# Changes to a minibinder against a Paenibacillus DUF4375 protein

The starting design was a helical minibinder of 70 residues, modelled against a DUF4375 domain-containing protein from Paenibacillus (the target sequence may be one domain of it). All structures and binding changes here are computational predictions, not observations.

Target sequence: MRVTLHPQDLNSELLSWLCVKPILESVRGKDSTIKADAYNRLNEGQRALYIFYAFHNHSKSSILEFYWFSSYFISDLKGWPTLTNGLLFYGEESLVQICHDMKELVEFVNLQSDGSWRQAMASDLDENPELLARVTALFDLYLPTAEQCISHMNQYIRSNCEEFYILEN

Starting design: QLSMPQLIKFIAEYAKSTGATPADSEDEVDAFLDGFKAWLRENVDDVDFDFVDRYIKTAYEAYLEFGGEV

Predicted complex (target, then binder):
Amino acid sequence: MRVTLHPQDLNSELLSWLCVKPILESVRGKDSTIKADAYNRLNEGQRALYIFYAFHNHSKSSILEFYWFSSYFISDLKGWPTLTNGLLFYGEESLVQICHDMKELVEFVNLQSDGSWRQAMASDLDENPELLARVTALFDLYLPTAEQCISHMNQYIRSNCEEFYILEN
Amino acid sequence: QLSMPQLIKFIAEYAKSTGATPADSEDEVDAFLDGFKAWLRENVDDVDFDFVDRYIKTAYEAYLEFGGEV
Repeated sequence: MRVTLHPQDLNSELLSWLCVKPILESVRGKDSTIKADAYNRLNEGQRALYIFYAFHNHSKSSILEFYWFSSYFISDLKGWPTLTNGLLFYGEESLVQICHDMKELVEFVNLQSDGSWRQAMASDLDENPELLARVTALFDLYLPTAEQCISHMNQYIRSNCEEFYILEN
Repeated sequence: QLSMPQLIKFIAEYAKSTGATPADSEDEVDAFLDGFKAWLRENVDDVDFDFVDRYIKTAYEAYLEFGGEV
């Protein structure tokens, strides 16, 4: 399954997003069977884009959204290994390390001794200045590292276009 | 005391229990979310509607992407 792009898209800073956006939009609001079927038809590079943008589009928005959405991805969606394996596909070791550090922090705060998860709350950051400082430090590393990751994914796509898109003349 | 994951799951529960479907246009999205807030008032005690109003669009987008399922 490949998206259709126009020649003007090929130099875009949004190229990797343009290669996955139609796929994400095609399954929006659909049940999990339809989402899984669409996801399973993707190749490894497309799956990595899918998961990255599903996480990044929410987590980039603020320190609070970075905190709660990471927690949600780790504890509820069980998506952290899928995210980090996709980043490794693109060789994004620095971003993978940030994800590992964030997982450690989320586990420290929210993983209870019986193995159950406490729900990450917006008030956690207001009530725990040390947590706020640590999440802020990771978010400040995350944003520029994610932008570098996007640039590298764009370069990969330009060099491997047959895996991601077809051109409309 | 709502968390974002709980808000997402409530959206999924509303859609399932009432047969309401996610909408395609901005007006239809607004109608869906108004129905959801009305459902919350009737079905869930002690809801922080300031939290809901602040985060309902974010939770809705996450619901559309993940379906509220783990």

The binder sat on the target through its first and third helices. In helix 1, Met4, Pro5 and Ile8 covered the target's Trp68 and Tyr72, while the preceding Gln1 and Ser3 lay against target Met121. From helix 3, Phe66 reached a hydrophobic patch on the target, Tyr55 touched target Leu64, and Glu61, Leu64 and Glu65 met the target's stretch from Arg28 to Lys35.

Each variant was compared with the parent sequence, meaning the best design up to that point. Changes always refer to binder positions.

## 1. M4Y

Met4, in binder helix 1, rested on the target's Trp68. With tyrosine in its place, computed binding stayed about the same, and the parent sequence was kept. The ring touched both Trp68 and Phe69 of the target, and binder Phe51 and Tyr55 also reached Trp68. The site apparently had room for an aromatic group without rewarding the extra contact.

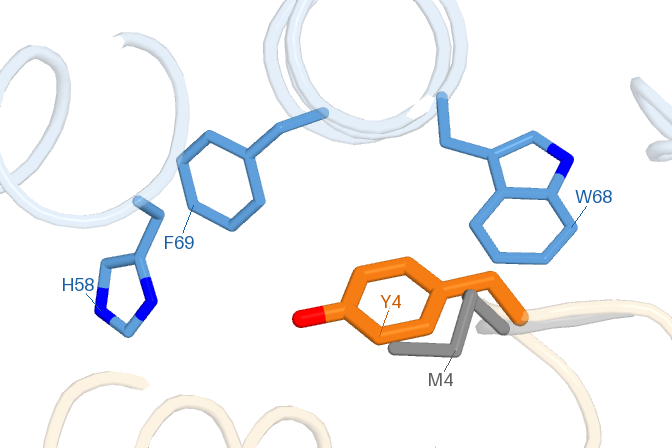
M4Y near target His58, Trp68 and Phe69, with the old side chain in gray, the new one in orange and target residues in blue. Each close-up shows one of several predicted models, with close polar atoms joined by dashes; only those that persist from model to model count as bonds in the text.

## 2. E65L and F66Q

Both positions lay in helix 3. Binder Glu65 touched target Ala54 and made a backbone hydrogen bond with Lys35, while Phe66 nestled among target Ala54, Phe69, Phe73 and Leu77. Computed binding fell sharply, and the pair was dropped. The model could no longer place the binder reliably. Losing a carboxylate near basic residues or putting a polar amide into a hydrophobic patch could each be responsible.

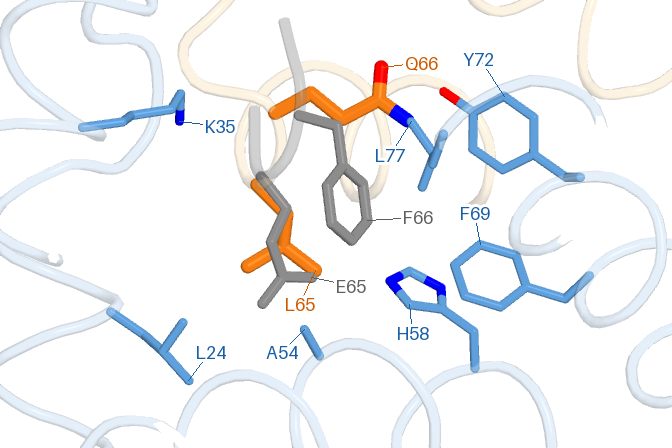
E65L and F66Q laid onto the earlier design's pose, near target Lys35, Ala54, Phe69 and Leu77.

## 3. E65Y

Here binder Glu65, the neighbor of target Lys35 and Ala54, was changed alone. Computed binding went far down, so the glutamate stayed. No dependable pose emerged, which suggests that a bulky, neutral ring was a poor substitute for an acid this close to the target's Arg28 and Lys35.

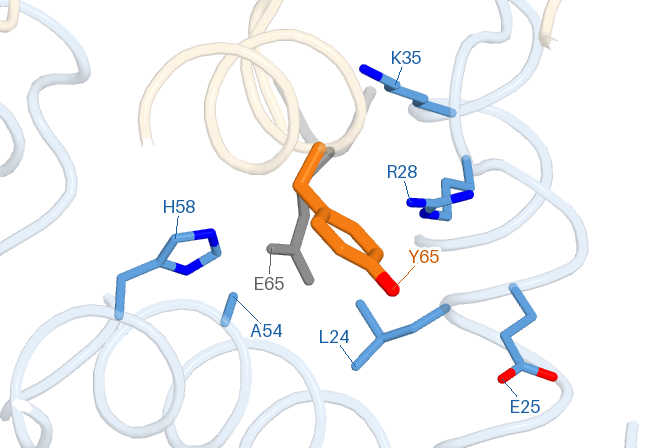
E65Y with target Arg28, Lys35, Ala54 and His58.

## 4. M4L and T58Q

Binder Met4 lay on target Trp68, and Thr58 in helix 3 only grazed the target's Glu65 and Trp68. Together the changes left computed binding essentially level, and neither was adopted. Leu4 kept the Trp68 contact, as expected of a similar hydrophobic side chain. Gln58 reached target Glu65 and formed a hydrogen bond, perhaps worth little because water can satisfy the same groups.

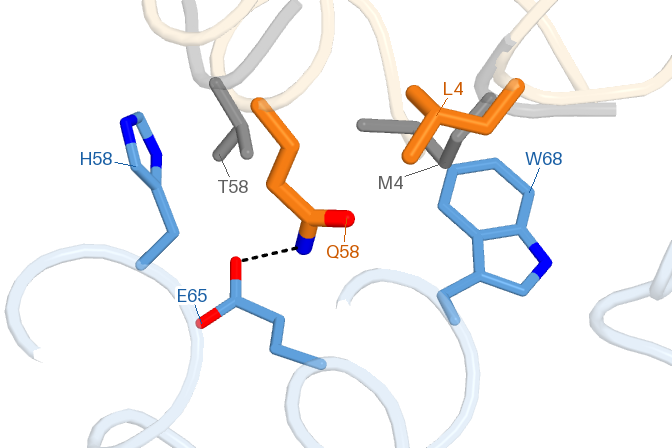
M4L and T58Q beside target His58, Glu65 and Trp68.

## 5. G68V

Gly68, in the binder's C-terminal loop, had no consistent contact with the target. Valine there sent computed binding far up, and this variant became the parent sequence. Val68 merely brushed target Tyr72, too little to explain the gain. One possibility is that replacing flexible glycine restricted the tail to shapes suited to the target.

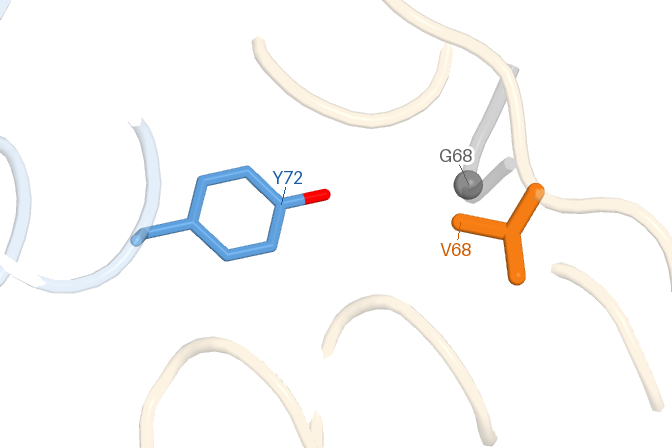
G68V and target Tyr72.

## 6. F66Y

This change added a hydroxyl to binder Phe66, in the patch formed by target Ala54, Phe69, Phe73 and Leu77. Computed binding went down, and phenylalanine was retained. Tyr66 kept those neighbors, added target His58 and Tyr72, and hydrogen-bonded to the Ala54 backbone. Elsewhere, binder Ile8 lost target Trp68 while Phe51 and Tyr55 gained it. Accommodating the hydroxyl may have shifted the binder and cost more than the new bond returned.

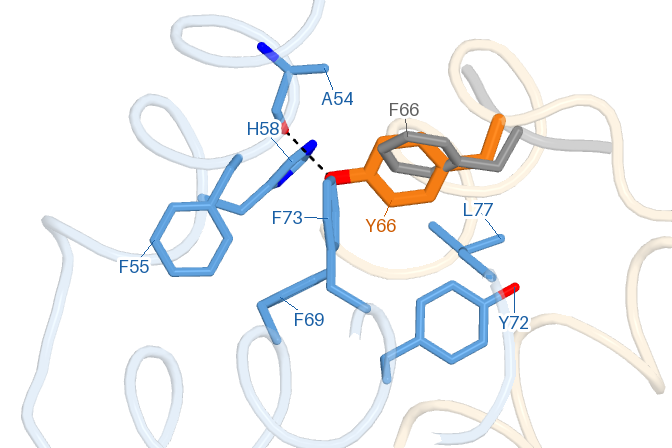
F66Y among target Ala54, His58, Phe69, Tyr72, Phe73 and Leu77.

## 7. P5D and E69V

Pro5 in binder helix 1 leaned on target Tyr72, and Glu69 in the tail hydrogen-bonded to target Ser32. The result was a large drop in computed binding, and both changes were discarded. Asp5 sat close to the target's Asp76, where like charges would repel. Val69 could not make the side-chain hydrogen bond and only skimmed target Tyr72, Asp76 and Leu77. Either change could have done the damage.

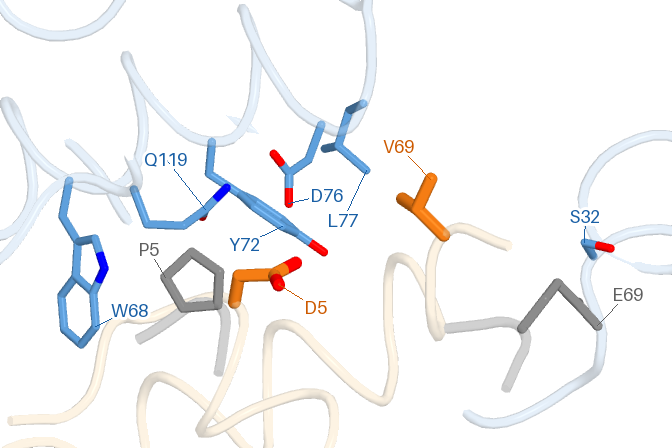
P5D and E69V with target Ser32, Tyr72, Asp76 and Leu77.

## 8. V68K

In the parent sequence, the tail's Val68 had only a glancing contact with target Tyr72. Lysine made no real difference to computed binding, so valine remained. Lys68 lay along target Lys30 and hydrogen-bonded to the backbone of Gly29. That two such different residues did equally well fits the idea that replacing glycine mattered more than the particular side chain.

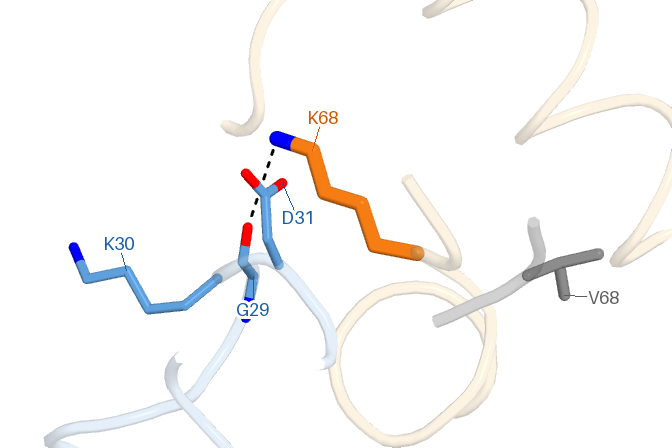
V68K beside target Gly29, Lys30 and Asp31, with the old binder laid onto the new pose.

## 9. E69D

Binder Glu69, hydrogen-bonded to target Ser32, was shortened by one methylene. Computed binding went up, and E69D joined the parent sequence. Asp69 settled against target Asp31 and Ser32, bonding to both the side chain and backbone of the serine. Binder Val68 now lay along target Gly29 to Asp31, although binder Glu65 lost its bond with Lys35. The shorter acid probably drew the tail against this loop, outweighing the like charge of Asp31.

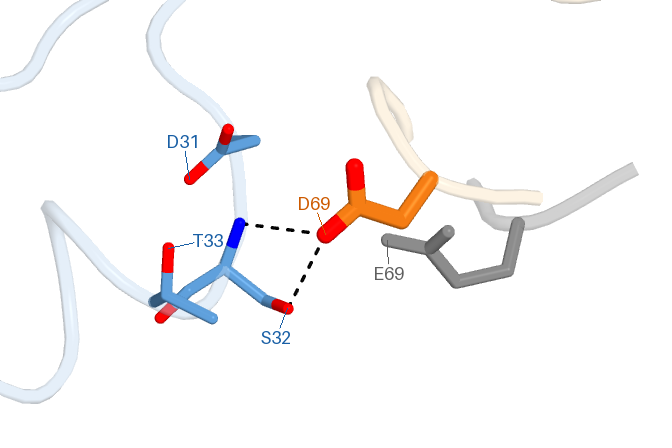
E69D at target Asp31, Ser32 and Thr33.

## 10. T58R and F66L

By now binder Thr58 hydrogen-bonded to target Glu65, and Phe66 touched target Tyr72 as well as its original patch. Computed binding hardly moved with the two changes, and the parent sequence stood. Arg58 formed a salt bridge with target Glu65, while Leu66 kept the phenylalanine's neighbors. Contacts around helix 1 were reshuffled, with Pro5 gaining target Trp68 and Ile8 losing it. Leucine seemed an adequate hydrophobic substitute, though a gain from one change could have masked a loss from the other.

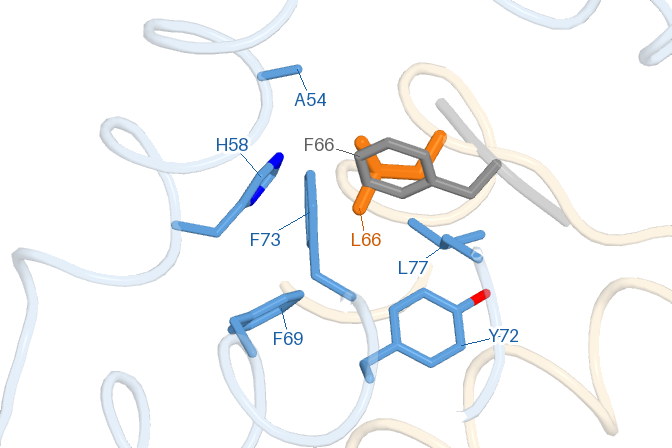
F66L among target Ala54, Phe69, Tyr72, Phe73 and Leu77.

## 11. M4A

Binder Met4, still on target Trp68, was cut back to a methyl group. Computed binding dropped steeply, and the change was not kept. Ala4 still touched Trp68, but binder Ile8 no longer did, and binder Glu65 lost its packing with target His58. New contacts from binder Pro22 and Phe51 suggested a shifted pose. Since tyrosine and leucine had been tolerated, alanine was probably too small to cover the indole.

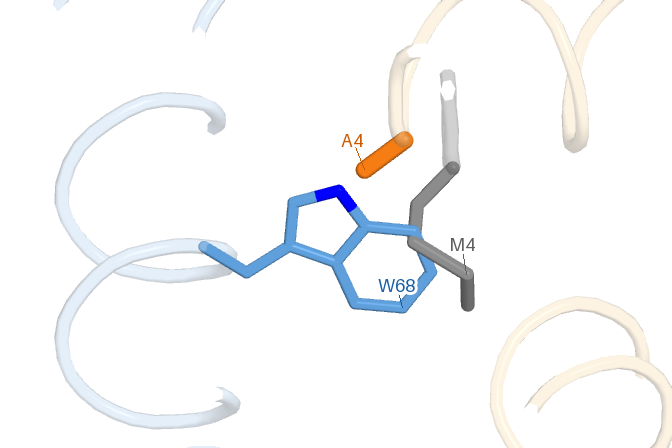
M4A against target Trp68.

## 12. D69S

Asp69 held the binder's tail against target Asp31 and Ser32, with hydrogen bonds to the serine. Computed binding went down with this change, leaving aspartate in place. Ser69 lost those bonds and scarcely reached Asp31. Removing the charge repulsion evidently did not make up for the lost hold on Ser32.

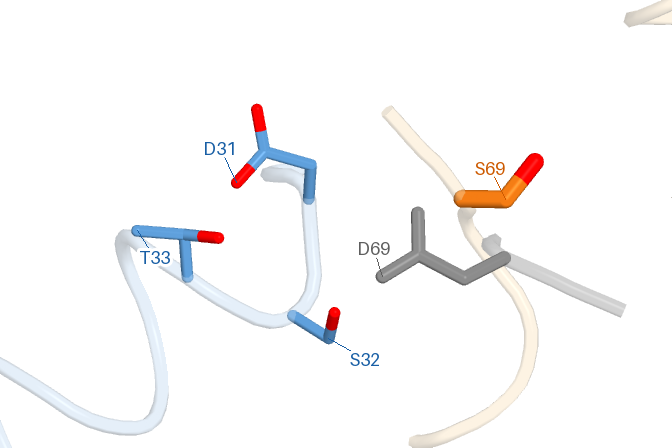
D69S near target Asp31, Ser32 and Thr33.

## 13. M4H and E61D

Binder Met4 covered target Trp68, and Glu61 in helix 3 formed a salt bridge with target Arg28. Computed binding rose, and both changes entered the parent sequence. His4 kept the packing on Trp68 and added a hydrogen bond to it. Asp61 preserved the salt bridge, and binder Glu65 now paired with Arg28 too. The gain could have come from the polar ring, the rearranged acids or both, as neither change was tried alone.

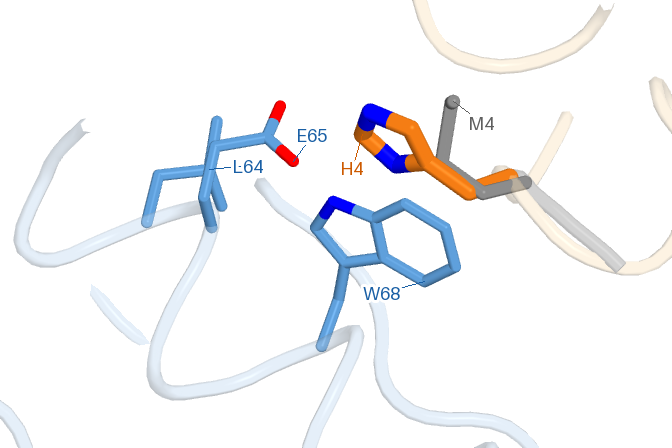
M4H with target Leu64, Glu65 and Trp68.

## 14. T58W

In this parent sequence, binder Thr58 made only faint contact with target His58, Glu65 and Trp68. Tryptophan drove computed binding far down and was rejected. Trp58 hydrogen-bonded to target His58 and pressed on Trp68 and Phe69, but binder Ile8, Tyr55 and Phe66 lost target Trp68, Leu64 and Phe73, respectively. The rigid indole probably wedged the interface apart where flexible glutamine and arginine had fitted.

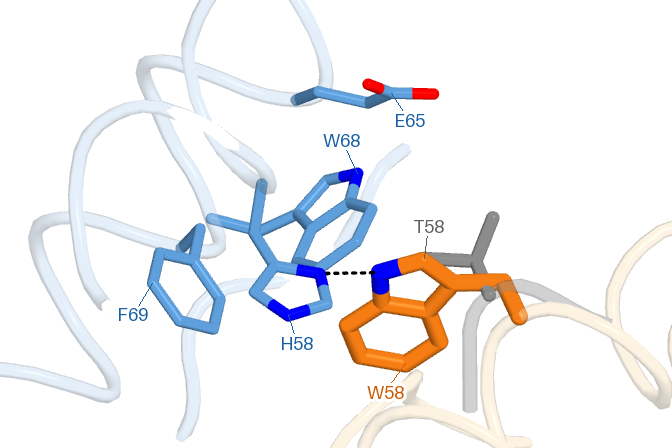
T58W among target His58, Glu65, Trp68 and Phe69.

## 15. E65D

Binder Glu65 now had a salt bridge with target Arg28 and both packed against and hydrogen-bonded to His58. Computed binding was about unchanged with aspartate, and the parent sequence carried on. Asp65 reproduced all these interactions. Set beside the tyrosine variant, this suggests that the carboxylate mattered more than its exact reach.

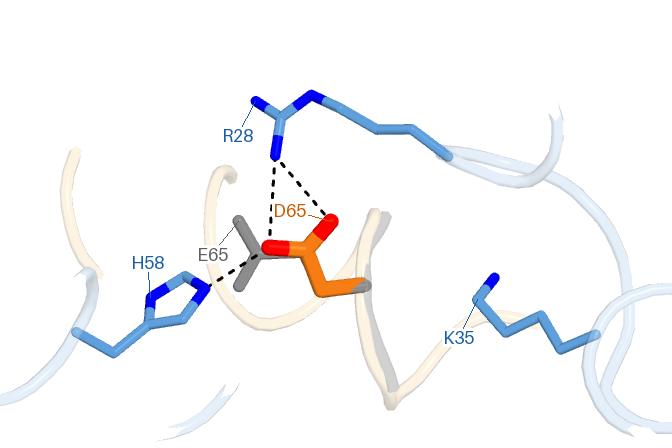
E65D with target Arg28, Lys35 and His58.

## 16. L64F

Binder Leu64 in helix 3 lay against target Arg28 and Gly29, with backbone hydrogen bonds to Gly29 and Lys35. A large fall in computed binding followed, so leucine was kept. The model found no convincing placement for this variant. A wider, flat ring may have prevented the close approach that backbone hydrogen bonds require.

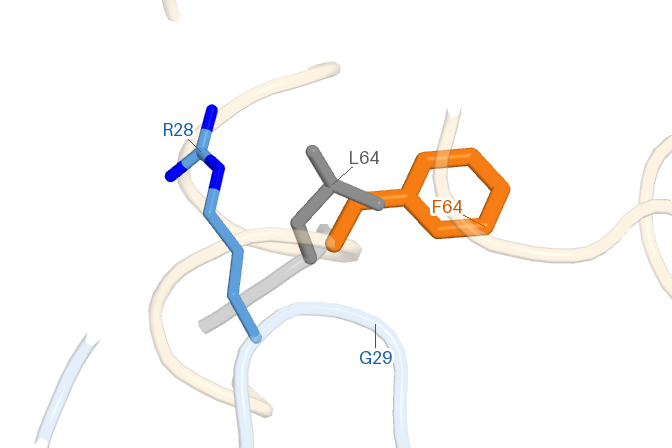
L64F laid onto the earlier design's pose, beside target Arg28 and Gly29.

## 17. A62M

Ala62, also in binder helix 3, was just within reach of target His58 and Trp68. With methionine, computed binding went far down, and the change was set aside. Met62 packed against target His58, Trp68 and Phe69, so the contacts alone do not explain the loss. The longer side chain may have crowded a space that suited alanine.

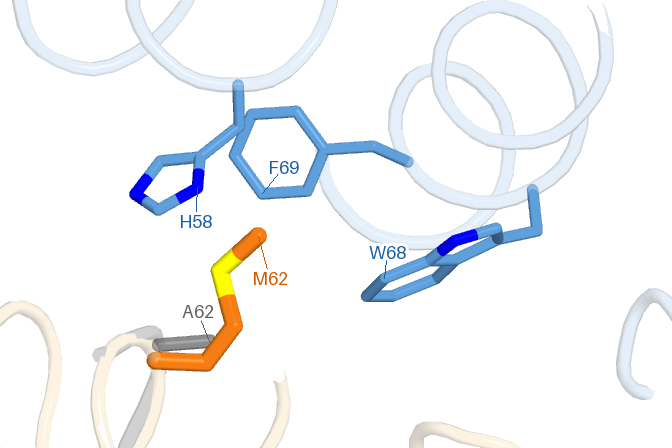
A62M against target His58, Trp68 and Phe69.

## 18. S3T

Ser3, just before binder helix 1, hydrogen-bonded to target Gln119 and touched Met121. Computed binding held steady with threonine, and serine stayed. Thr3 kept both interactions and added packing on Gln119. The hydroxyl shared by the two residues probably did the useful work at this edge of the interface.

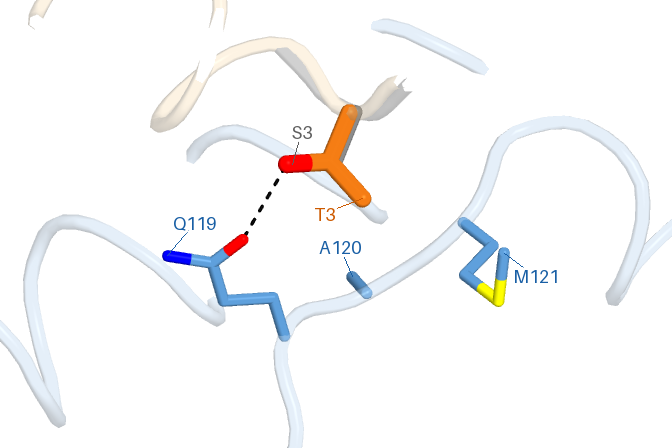
S3T beside target Gln119, Ala120 and Met121.

## The best design

The best design was variant 13, carrying M4H, E61D, G68V and E69D. Its computed binding was far above that of the starting design, and its interface was predicted with confidence.

Final sequence: QLSHPQLIKFIAEYAKSTGATPADSEDEVDAFLDGFKAWLRENVDDVDFDFVDRYIKTAYDAYLEFGVDV

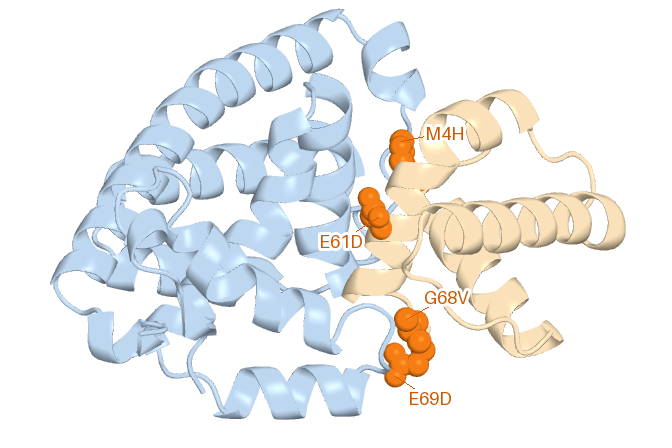
The final complex, with the target in pale blue, the binder in pale orange and side chains that differ from the start as orange spheres.

## What the target wants from a binder

The predictions favor a hydrophobic center with polar anchors beside it. Binder positions 4, 5 and 8 covered target Trp68 and Tyr72, and position 4 needed a side chain of some size: methionine, leucine, tyrosine and histidine all served, while alanine did not. Position 66 suited a nonpolar residue in the patch of target Ala54, Phe69, Phe73 and Leu77, with phenylalanine the best supported.

Toward target Arg28 and His58, the predictions favor acids at binder positions 61 and 65, with Leu64 close against the target loop. In the tail they favor valine or lysine over glycine at 68, and aspartate at 69 to hydrogen-bond with target Ser32.

They argue against tryptophan at binder position 58, methionine at 62, phenylalanine at 64, tyrosine at 65 and a polar group at 66. An acid at position 5, near target Asp76, is also suspect, though it was only tried in a pair. Added contacts did not reliably raise computed binding, particularly when they displaced existing ones.